The target was the addiction module component of Prolixibacter denitrificans.

Target sequence (residues cited without a prefix): MNISLMKKIVREVDKNQIPESFLKGRTIESEADLSAVVESYRETVGTVKSVKSDEDLNKDIQEWAAKGSDK

Starting antibody Fv (heavy chain H: and light chain L:, each numbered sequentially): VH: QVQLPESGPRLVKPSETLSLTCSVSGESITYFNIQWTWIRQHPGKGLEWIGNINRSGSTNYSPSLKTRLTISIDTSKNQFYLRLNSATAADTAVYYCARALSVYIDGTIYPGDFLVWGQGTTVTVSS VL: DIVMTQSPLSLPVTPGEPASISCRSSQSLQHSDGDNLLDWYLQKPGQSPQLLIYLASIRESGVPDRFSGSGSGTYFTLKISRVEAEDVGVYYCMQALQLPLTFGQGTKVEIK

In silico complex, binder last:
């Protein structure tokens, strides 16, 4: 139980906006563990970030079309 | 970027209640592991920690202010508040809200890492 | 309450030269794990305070390496190896070991 490591953990979690659910069940006992968790999260976000919902895209397209279509 | 603008009346009459709002922008006030904090700075003097509140409404108060102090949170408005009853001239200060990263070890919380501050609002208690 | 005492309260400096600020606490700030819960903040003119150093010696992200902290127990030092014009302002130590969190009186650093 090292306060220095804990303060580094909360900073990296905050900097990367890692959700509480991603941390559930994980154990971080070293800086190497922290680096691995952060890298794992970044890979997950990269995967999720490449899949944008069709709803969000459709709303953006509809909004854009409305602005460009003067009546 | 998280921003913490403070707002409220700049002039408060003695014996009245000092009331301030901190509006949290750039993130949800329900993001975990945060202590939402009030700190004040007296004219020509240093900084004084007032108290904090977490997303569940749990508070810690400075013992010197505790009997007059209420800190509250409204997650639906993304805001937290300071109320200090029975204001006196000694309450004249610049009031800051601050976002603290908390660390929890063996049942003890360490809420002292103030990485983001509001710009501050001056409150004067005067007749 | 833990009383924090800074010295000096005013520190005129020449750019390019070192500066040193001390902070004393009325009780040990050392946690049972050996870490010292002492932070340093800088408040530049017209700005809100910003965290420079935490746990006595660890620089916060983005803080230049000319800032260094040291000390243990009840005595701590902030050093600026080569003062720059942007370093002017009021420096505060703060104990983060127990509530209420308490600050030193501040040290005003200014270019002479």
């Amino acid at each position: 139980m090292n306060i220095s490591l804990m303060k580094k953990i909360v900073r990296e979690v905050d900097k990367n906006q890692i959700p509480e659910s991603f941390l559930k069940g994980r154990t971080i006992e070293s800086e190497a563990d922290l680096s691995a968790v952060v890298e794992s999260y970044r890979e997950t976000v990269g995967t999720v970030k490449s899949v944008k919902s069709d709803e969000d895209l459709n709303k953006d397209i509809q909004e854009w079309a409305a602005k460009g279509s003067d009546k | 970027q998280v921003q913490l603008p403070e707002s409220g009346p700049r002039l408060v009459k003695p014996s009245e209640t000092l009331s301030l709002t901190c509006s949290v922008s750039g993130e949800s006030i329900t993001y975990f592991n945060i202590q939402w904090t009030w700190i004040r700075q007296h004219p020509g003097k240093g900084l004084e920690w007032i108290g904090n509140i977490n997303r569940s409404g749990s508070t810690n108060y400075s013992p010197s202010l505790k009997t007059r102090l209420t800190i509250s949170i409204d997650t639906s408005k993304n805001q937290f508040y300071l109320r200090l009853n029975s204001a006196t001239a000694a309450d004249t200060a610049v009031y800051y809200c601050a976002r603290a990263l908390s660390v929890y070890i063996d049942g003890t919380i360490y809420p002292g890492d103030f990485l983001v501050w509001g710009q501050g609002t001056t409150v004067t208690v005067s007749s | 309450d833990i009383v924090m005492t800074q010295s000096p309260l005013s520190l005129p400096v020449t750019p390019g030269e070192p500066a040193s600020i001390s902070c004393r606490s009325s009780q040990s700030l050392q946690h049972s794990d050996g870490d010292n819960l002492l932070d340093w903040y800088l408040q530049k003119p017209g700005q809100s305070p910003q965290l420079l150093i935490y746990l006595a010696s660890i620089r916060e992200s983005g803080v230049p390496d000319r800032f260094s902290g040291s000390g243990s127990g009840t005595y701590f030092t902030l050093k600026i190896s080569r003062v720059e014009a942007e370093d002017v302002g009021v420096y505060y130590c703060m104990q983060a070991l127990q509530l209420p969190l308490t600050f030193g009186q501040g040290t005003k650093v200014e270019i002479k």

Nothing here rests on a binding experiment: every structure and every effect was predicted.

The first mutant, H:p.Leu101Tyr + H:p.Ser102Tyr, was predicted to bind worse than the starting design. In CDR-H3, H:Leu101 had rested against Val10, Arg11 and Asp14. Tyrosine lost Arg11, and nearby H:Val103 lost Lys7, while H:Tyr102 only grazed Gly68. Two large rings may have fitted poorly against this helix.

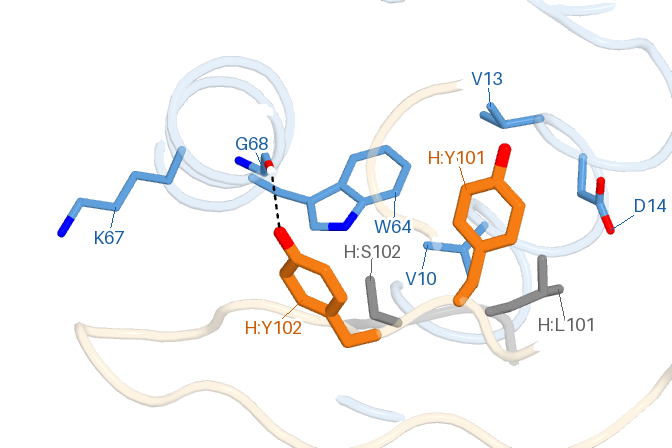
H:p.Leu101Tyr + H:p.Ser102Tyr with target residues including Val10, Asp14 and Gly68, showing old side chains in gray, new ones in orange and the target in blue. The close-ups each come from a single predicted structure, whose polar contacts are dashed; a bond that most other predictions lack is treated as absent in the text.

Predicted affinity decreased with H:p.Tyr31Ala + H:p.Ser102Thr + H:p.Leu115Arg. H:Tyr31 in CDR-H1 had hydrogen-bonded to the backbone of Val13 and Ile18 and leaned on Gln17, all beyond the reach of alanine. H:Thr102 remained peripheral, H:Arg115 brought a positive charge near Arg11, and the pose moved. Both lost bonds and repulsion were plausible causes.

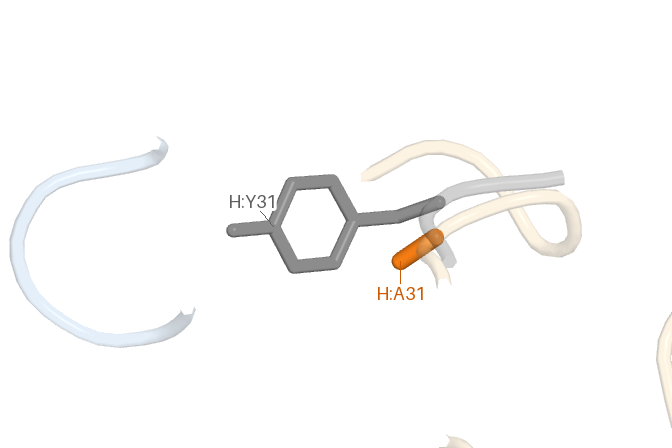
H:p.Tyr31Ala, with no target residue near enough to be drawn.

H:p.Phe32Trp was predicted to be neutral. Tryptophan covered Val13, Glu20 and Leu23 just as phenylalanine had, so this CDR-H1 site seemed to accept a larger ring without rewarding it. The edit was not kept.

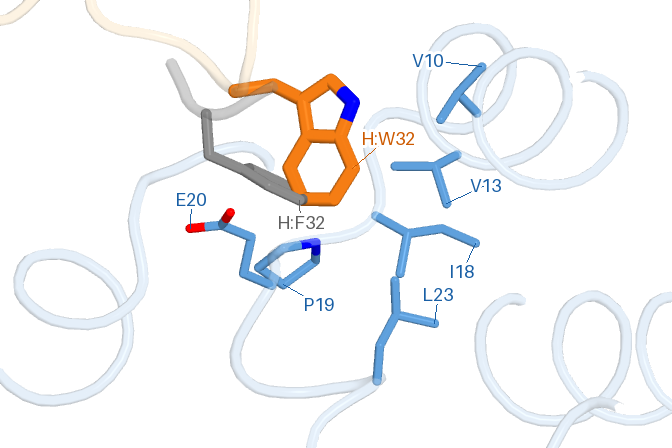
H:p.Phe32Trp with Val13, Glu20, Leu23 and neighboring target residues.

With H:p.Tyr31Arg + H:p.Ile105Ala, predicted affinity hardly changed. Arginine preserved the contacts of tyrosine and added a salt bridge to Asp14, whereas alanine gave up the packing of H:Ile105 against Met1, Ile3 and Met6. A gain and a loss may have canceled, and the starting design remained the best design so far.

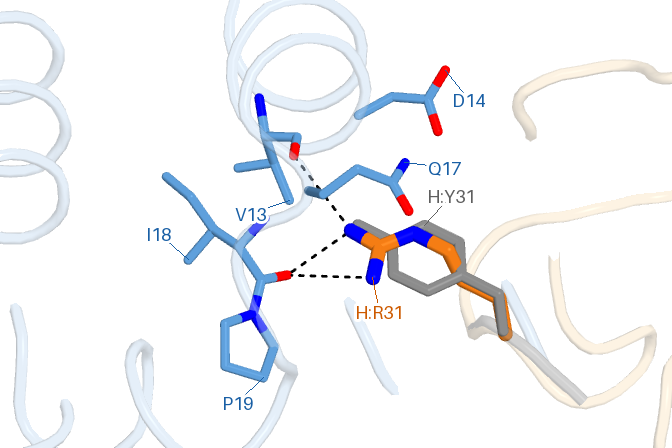
H:p.Tyr31Arg with Val13, Asp14, Gln17 and Ile18.

H:p.Asp113Gly was expected to hurt severely. This CDR-H3 aspartate had formed salt bridges with Lys7 and Arg11, one helical turn apart. With glycine, the complex could not be modeled reliably, suggesting that a carboxylate between these two positive charges anchored the interface.

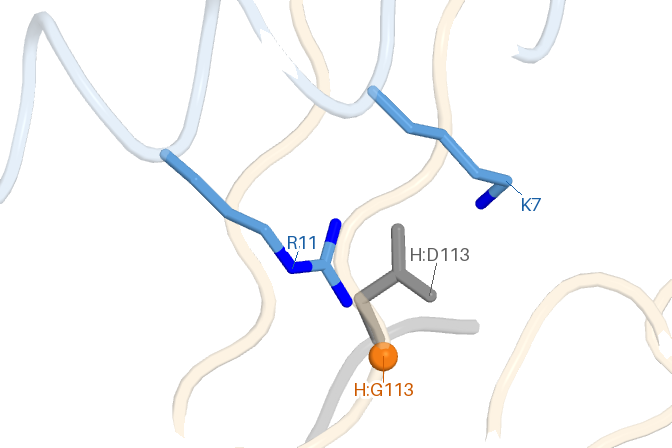
H:p.Asp113Gly laid onto the earlier pose, with Lys7 and Arg11.

The mutant L:p.Leu37Gln was inferior by the score. Glutamine kept this CDR-L1 position against Ile3 and added a hydrogen bond to Lys7, though L:Glu60 stopped packing against Arg11. The extra bond perhaps failed to repay the cost of placing a polar group beside hydrophobic Ile3.

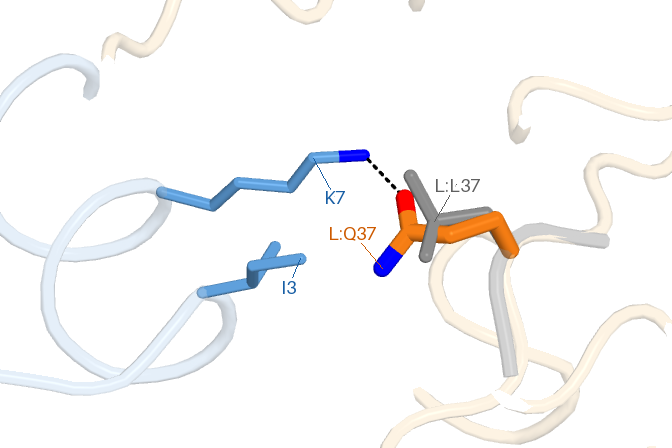
L:p.Leu37Gln with Ile3 and Lys7.

H:p.Leu115Glu was predicted to be deleterious. Leucine had only brushed Arg11, and glutamate ended up near the like charge of Asp14. The binder shifted, losing the packing of L:Tyr54 on Lys7 and of L:Glu60 on Arg11. With both Arg11 and Asp14 close by, either charge at this position probably risked repulsion.

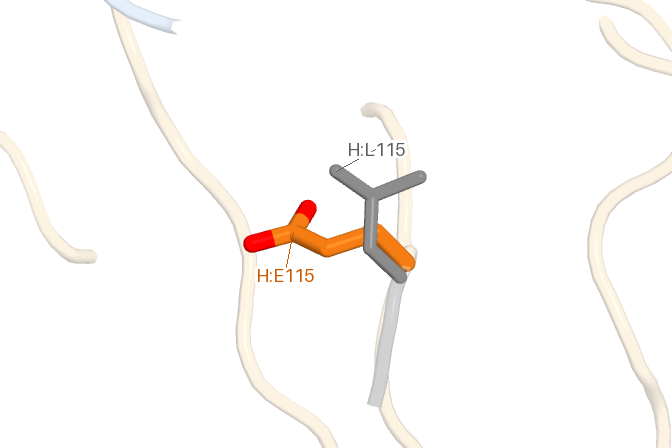
H:p.Leu115Glu, with no target residue within drawing range.

For H:p.Glu27Thr + H:p.Val103Met + L:p.Glu60Lys, the prediction was worse binding. Threonine removed a negative charge near Asp14, and methionine kept Ile3, Met6 and Lys7 while losing Val10. Reversing the charge of L:Glu60 in CDR-L2 broke its salt bridge with Arg11, a likely cost, although it was not tested alone.

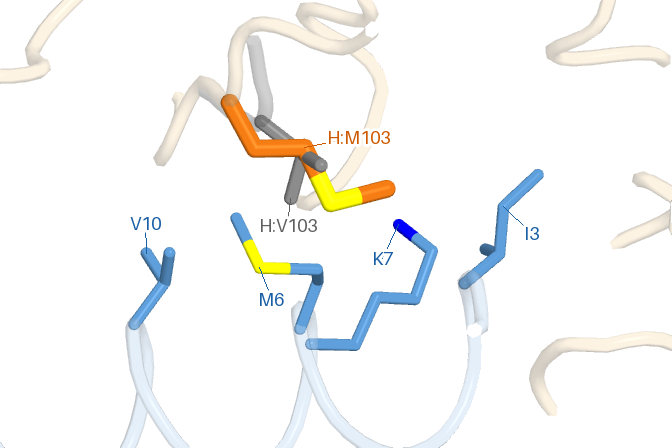
H:p.Val103Met with Ile3, Met6, Lys7 and Val10.

H:p.Arg55His + L:p.Glu60Tyr was expected to hurt. H:Arg55 in CDR-H2 had paired with Glu20, and L:Glu60 with Arg11, but neither replacement held a lasting contact. The pose also changed, and H:Phe32 came away from Val13 and Leu23. The two salt bridges may have helped hold the binder in register.

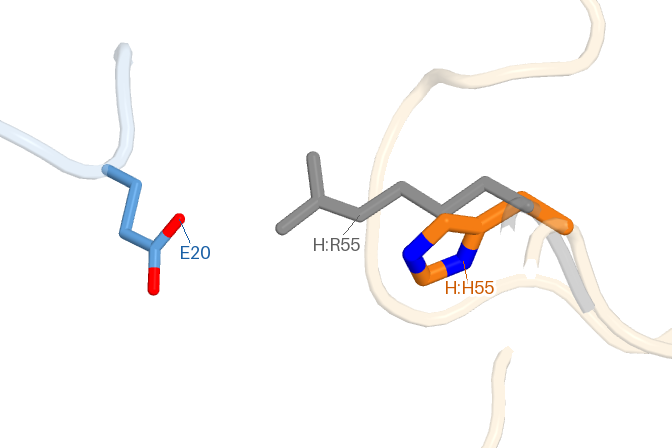
H:p.Arg55His with Glu20.

Predicted affinity increased with H:p.Tyr31Arg + L:p.Asp35Asn. Arginine again bridged to Asp14 while retaining Gln17 and the backbone bonds to Val13 and Ile18. In CDR-L1, asparagine stayed against Ile3 but lost the bond that aspartate had made to the Ser4 backbone. The new ion pair, or less charge beside Ile3, could have explained the gain. Both edits were carried forward in the new best design so far.

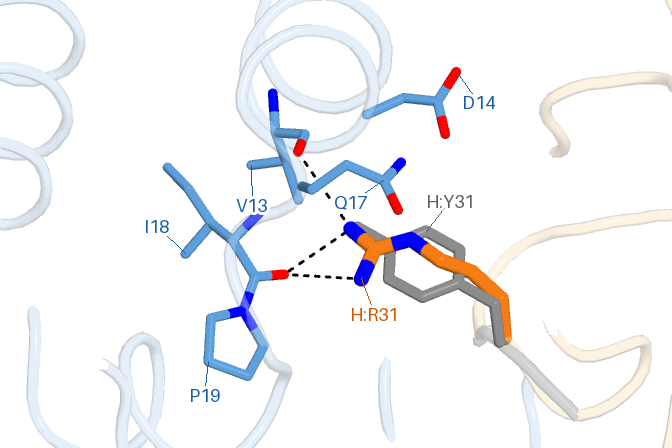
H:p.Tyr31Arg with Val13, Asp14, Gln17, Ile18 and Pro19.

Against that design, H:p.Asp113Tyr + L:p.Leu37Ile was predicted to bind far worse. No dependable pose emerged, so the new contacts could not be read. Tyrosine removed the charge that had engaged Lys7 and Arg11, echoing the glycine result, though the isoleucine at the Ile3 contact might also have contributed.

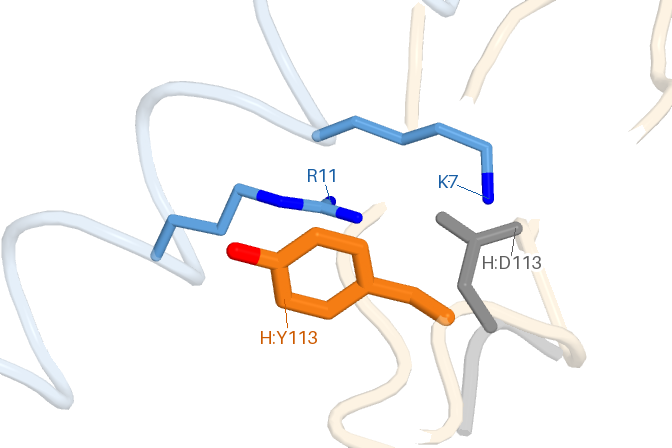
H:p.Asp113Tyr laid onto the earlier pose, with Lys7 and Arg11.

L:p.Tyr54Ala made little predicted difference and was set aside. The framework tyrosine had lain against Lys7 and Arg11, whereas alanine scarcely reached Arg11. Elsewhere, H:Val103 lost Ile3 and Lys7, and L:Asn35 traded Ile3 for a hydrogen bond to Asn2, while L:His31 gained Ile3. Even a well-packed ring could evidently be dispensable.

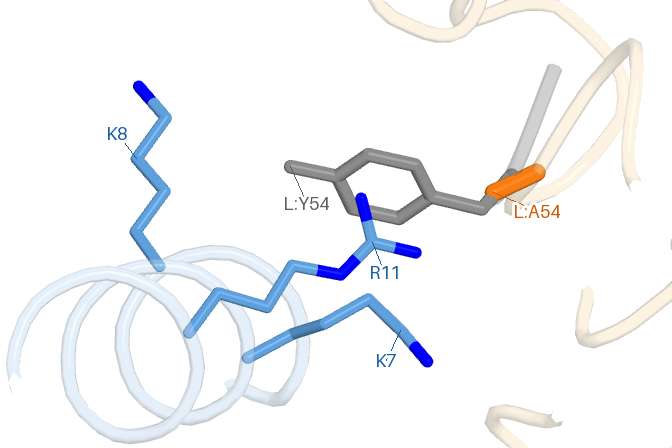
L:p.Tyr54Ala with Lys7, Lys8 and Arg11.

The mutant H:p.Tyr104Thr was superior by the score and became the best design so far. This CDR-H3 tyrosine had made no consistent target contact, and threonine merely skimmed Met6, although H:Asp113 regained packing against Lys7. These small changes did not clearly explain the gain.

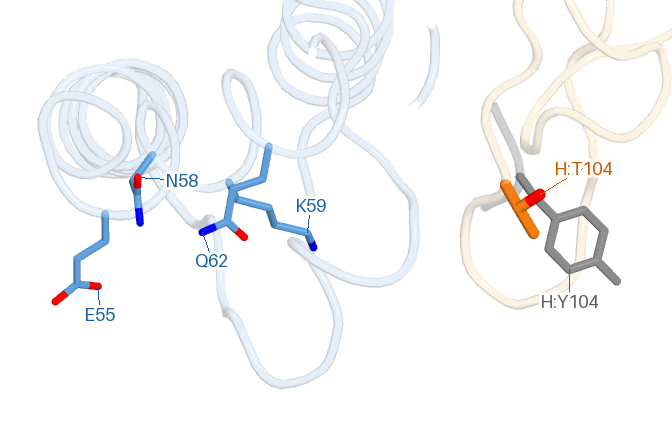
H:p.Tyr104Thr with target residues Glu55, Asn58, Lys59 and Gln62.

H:p.Ile105Val left predicted affinity about the same and was not adopted. Isoleucine had contacted Ile3 and Met6, and valine contacted Met1 and Ile3. Either branched hydrophobic side chain seemed adequate for the target's N-terminal patch.

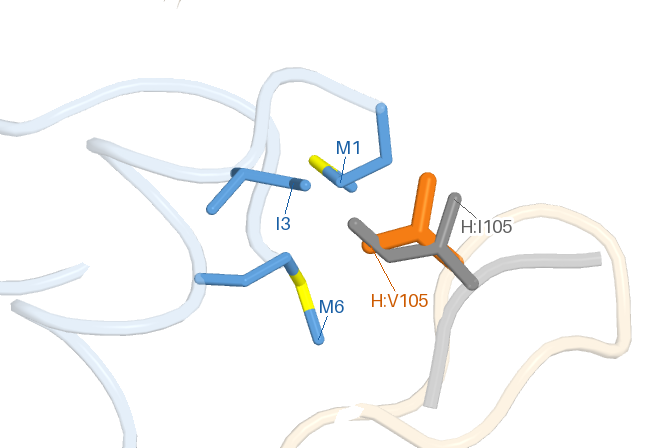
H:p.Ile105Val with Met1, Ile3 and Met6.

H:p.Arg99Ser + L:p.Leu55Ala was predicted to be strongly deleterious. Serine abolished a CDR-H3 salt bridge to Asp14, and alanine reduced the CDR-L2 packing on Ile3, Ser4 and Lys7 to a faint touch of Ser4. The binder repositioned, and new contacts with Ser4 and Lys8 apparently did not compensate. The two losses could not be weighed separately.

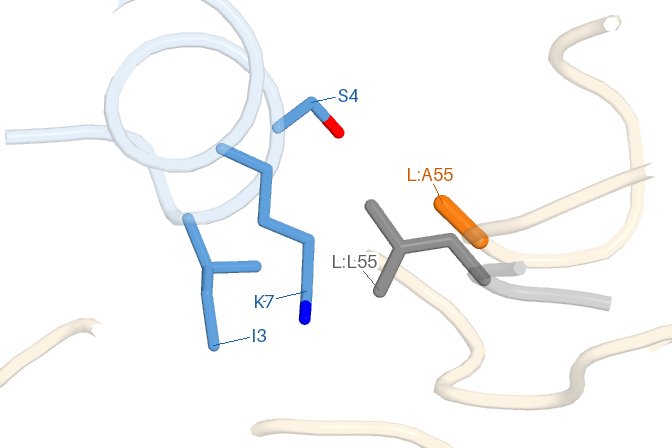
L:p.Leu55Ala with Ile3, Ser4 and Lys7.

Predicted affinity decreased sharply with H:p.Arg99Trp + L:p.Asn35Ser + L:p.Leu37Asp. Tryptophan touched Asp14 but could not pair with its charge, and serine lost the hydrogen bond to Asn2 and most contact with Ile3. L:Asp37 exchanged Ile3 packing for a salt bridge to Lys7. As with glutamine there, a polar link to Lys7 did not come with an overall gain.

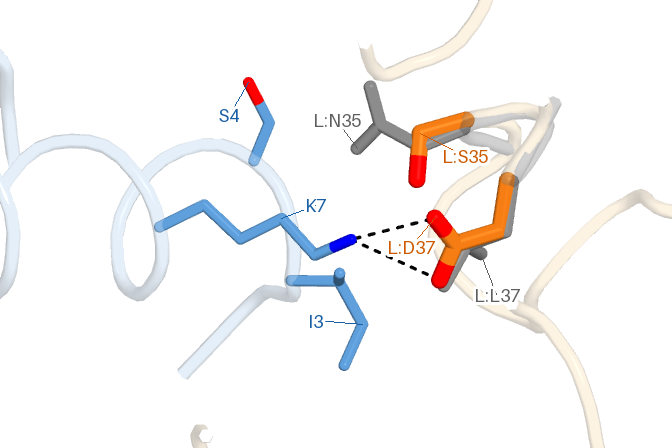
L:p.Asn35Ser + L:p.Leu37Asp with Ile3, Ser4 and Lys7.

H:p.Val103Gly + H:p.Ile105Val + L:p.Ile58Asn was predicted to bind better, and all three edits were kept. Glycine surrendered the packing of valine on Ile3, Met6, Lys7 and Val10. H:Val105 held Ile3 and Met6, and L:Asn58, like the isoleucine before it, only brushed Ser4. Meanwhile H:Tyr110 gained Met6, L:His31 gained Ile3, and L:Asp33 packed against Asn2. Glycine may have let the loops settle closer, but neither it nor the asparagine was tested alone.

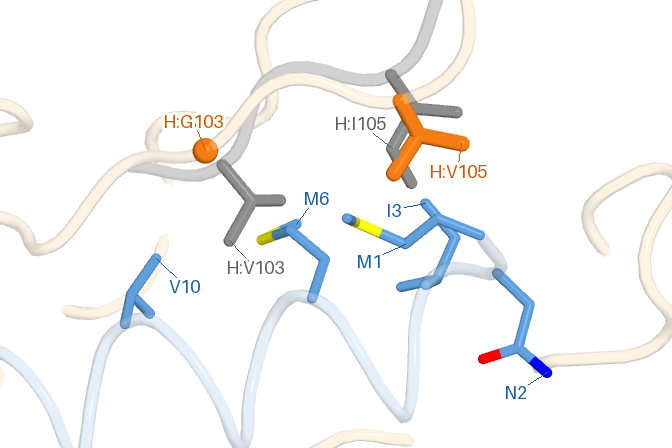
H:p.Val103Gly + H:p.Ile105Val with Met1, Asn2, Ile3, Met6 and Val10.

That mutant was the overall best, with a confidently modeled interface and far better predicted binding than the start. It carried H:p.Tyr31Arg + H:p.Val103Gly + H:p.Tyr104Thr + H:p.Ile105Val + L:p.Asp35Asn + L:p.Ile58Asn.

Final design: VH: QVQLPESGPRLVKPSETLSLTCSVSGESITRFNIQWTWIRQHPGKGLEWIGNINRSGSTNYSPSLKTRLTISIDTSKNQFYLRLNSATAADTAVYYCARALSGTVDGTIYPGDFLVWGQGTTVTVSS VL: DIVMTQSPLSLPVTPGEPASISCRSSQSLQHSDGNNLLDWYLQKPGQSPQLLIYLASNRESGVPDRFSGSGSGTYFTLKISRVEAEDVGVYYCMQALQLPLTFGQGTKVEIK

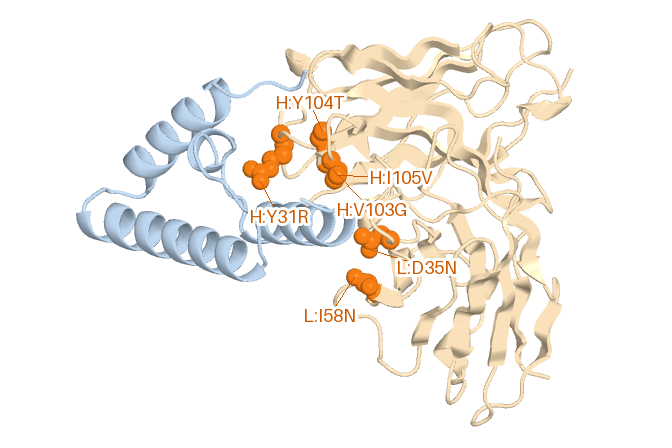
The whole final complex, with the target in pale blue, the binder in pale orange and side chains differing from the start as orange spheres.

Overall, the predictions favored matching the charges along the target's N-terminal helices. The clearest case was aspartate at H:113, facing Lys7 and Arg11. Grouped edits also supported keeping glutamate at L:60 for Arg11, and arginines at H:99 for Asp14 and H:55 for Glu20. Position H:31 seemed to need a long hydrogen-bond donor that reached the Val13 and Ile18 backbone. Arginine served there, although its salt bridge to Asp14 was absent from the final model.

Around those charges, the predictions favored leucines at L:37 and L:55 against Ile3, leucine at H:101 against Val10, isoleucine or valine at H:105 on the N-terminal patch, and an aromatic ring at H:32 against Val13 and Leu23. Small residues suited H:103 and H:104, and uncharged asparagine suited L:35. They argued against removing the salt bridges, making L:37 polar, charging H:115, or placing tyrosines at both H:101 and H:102.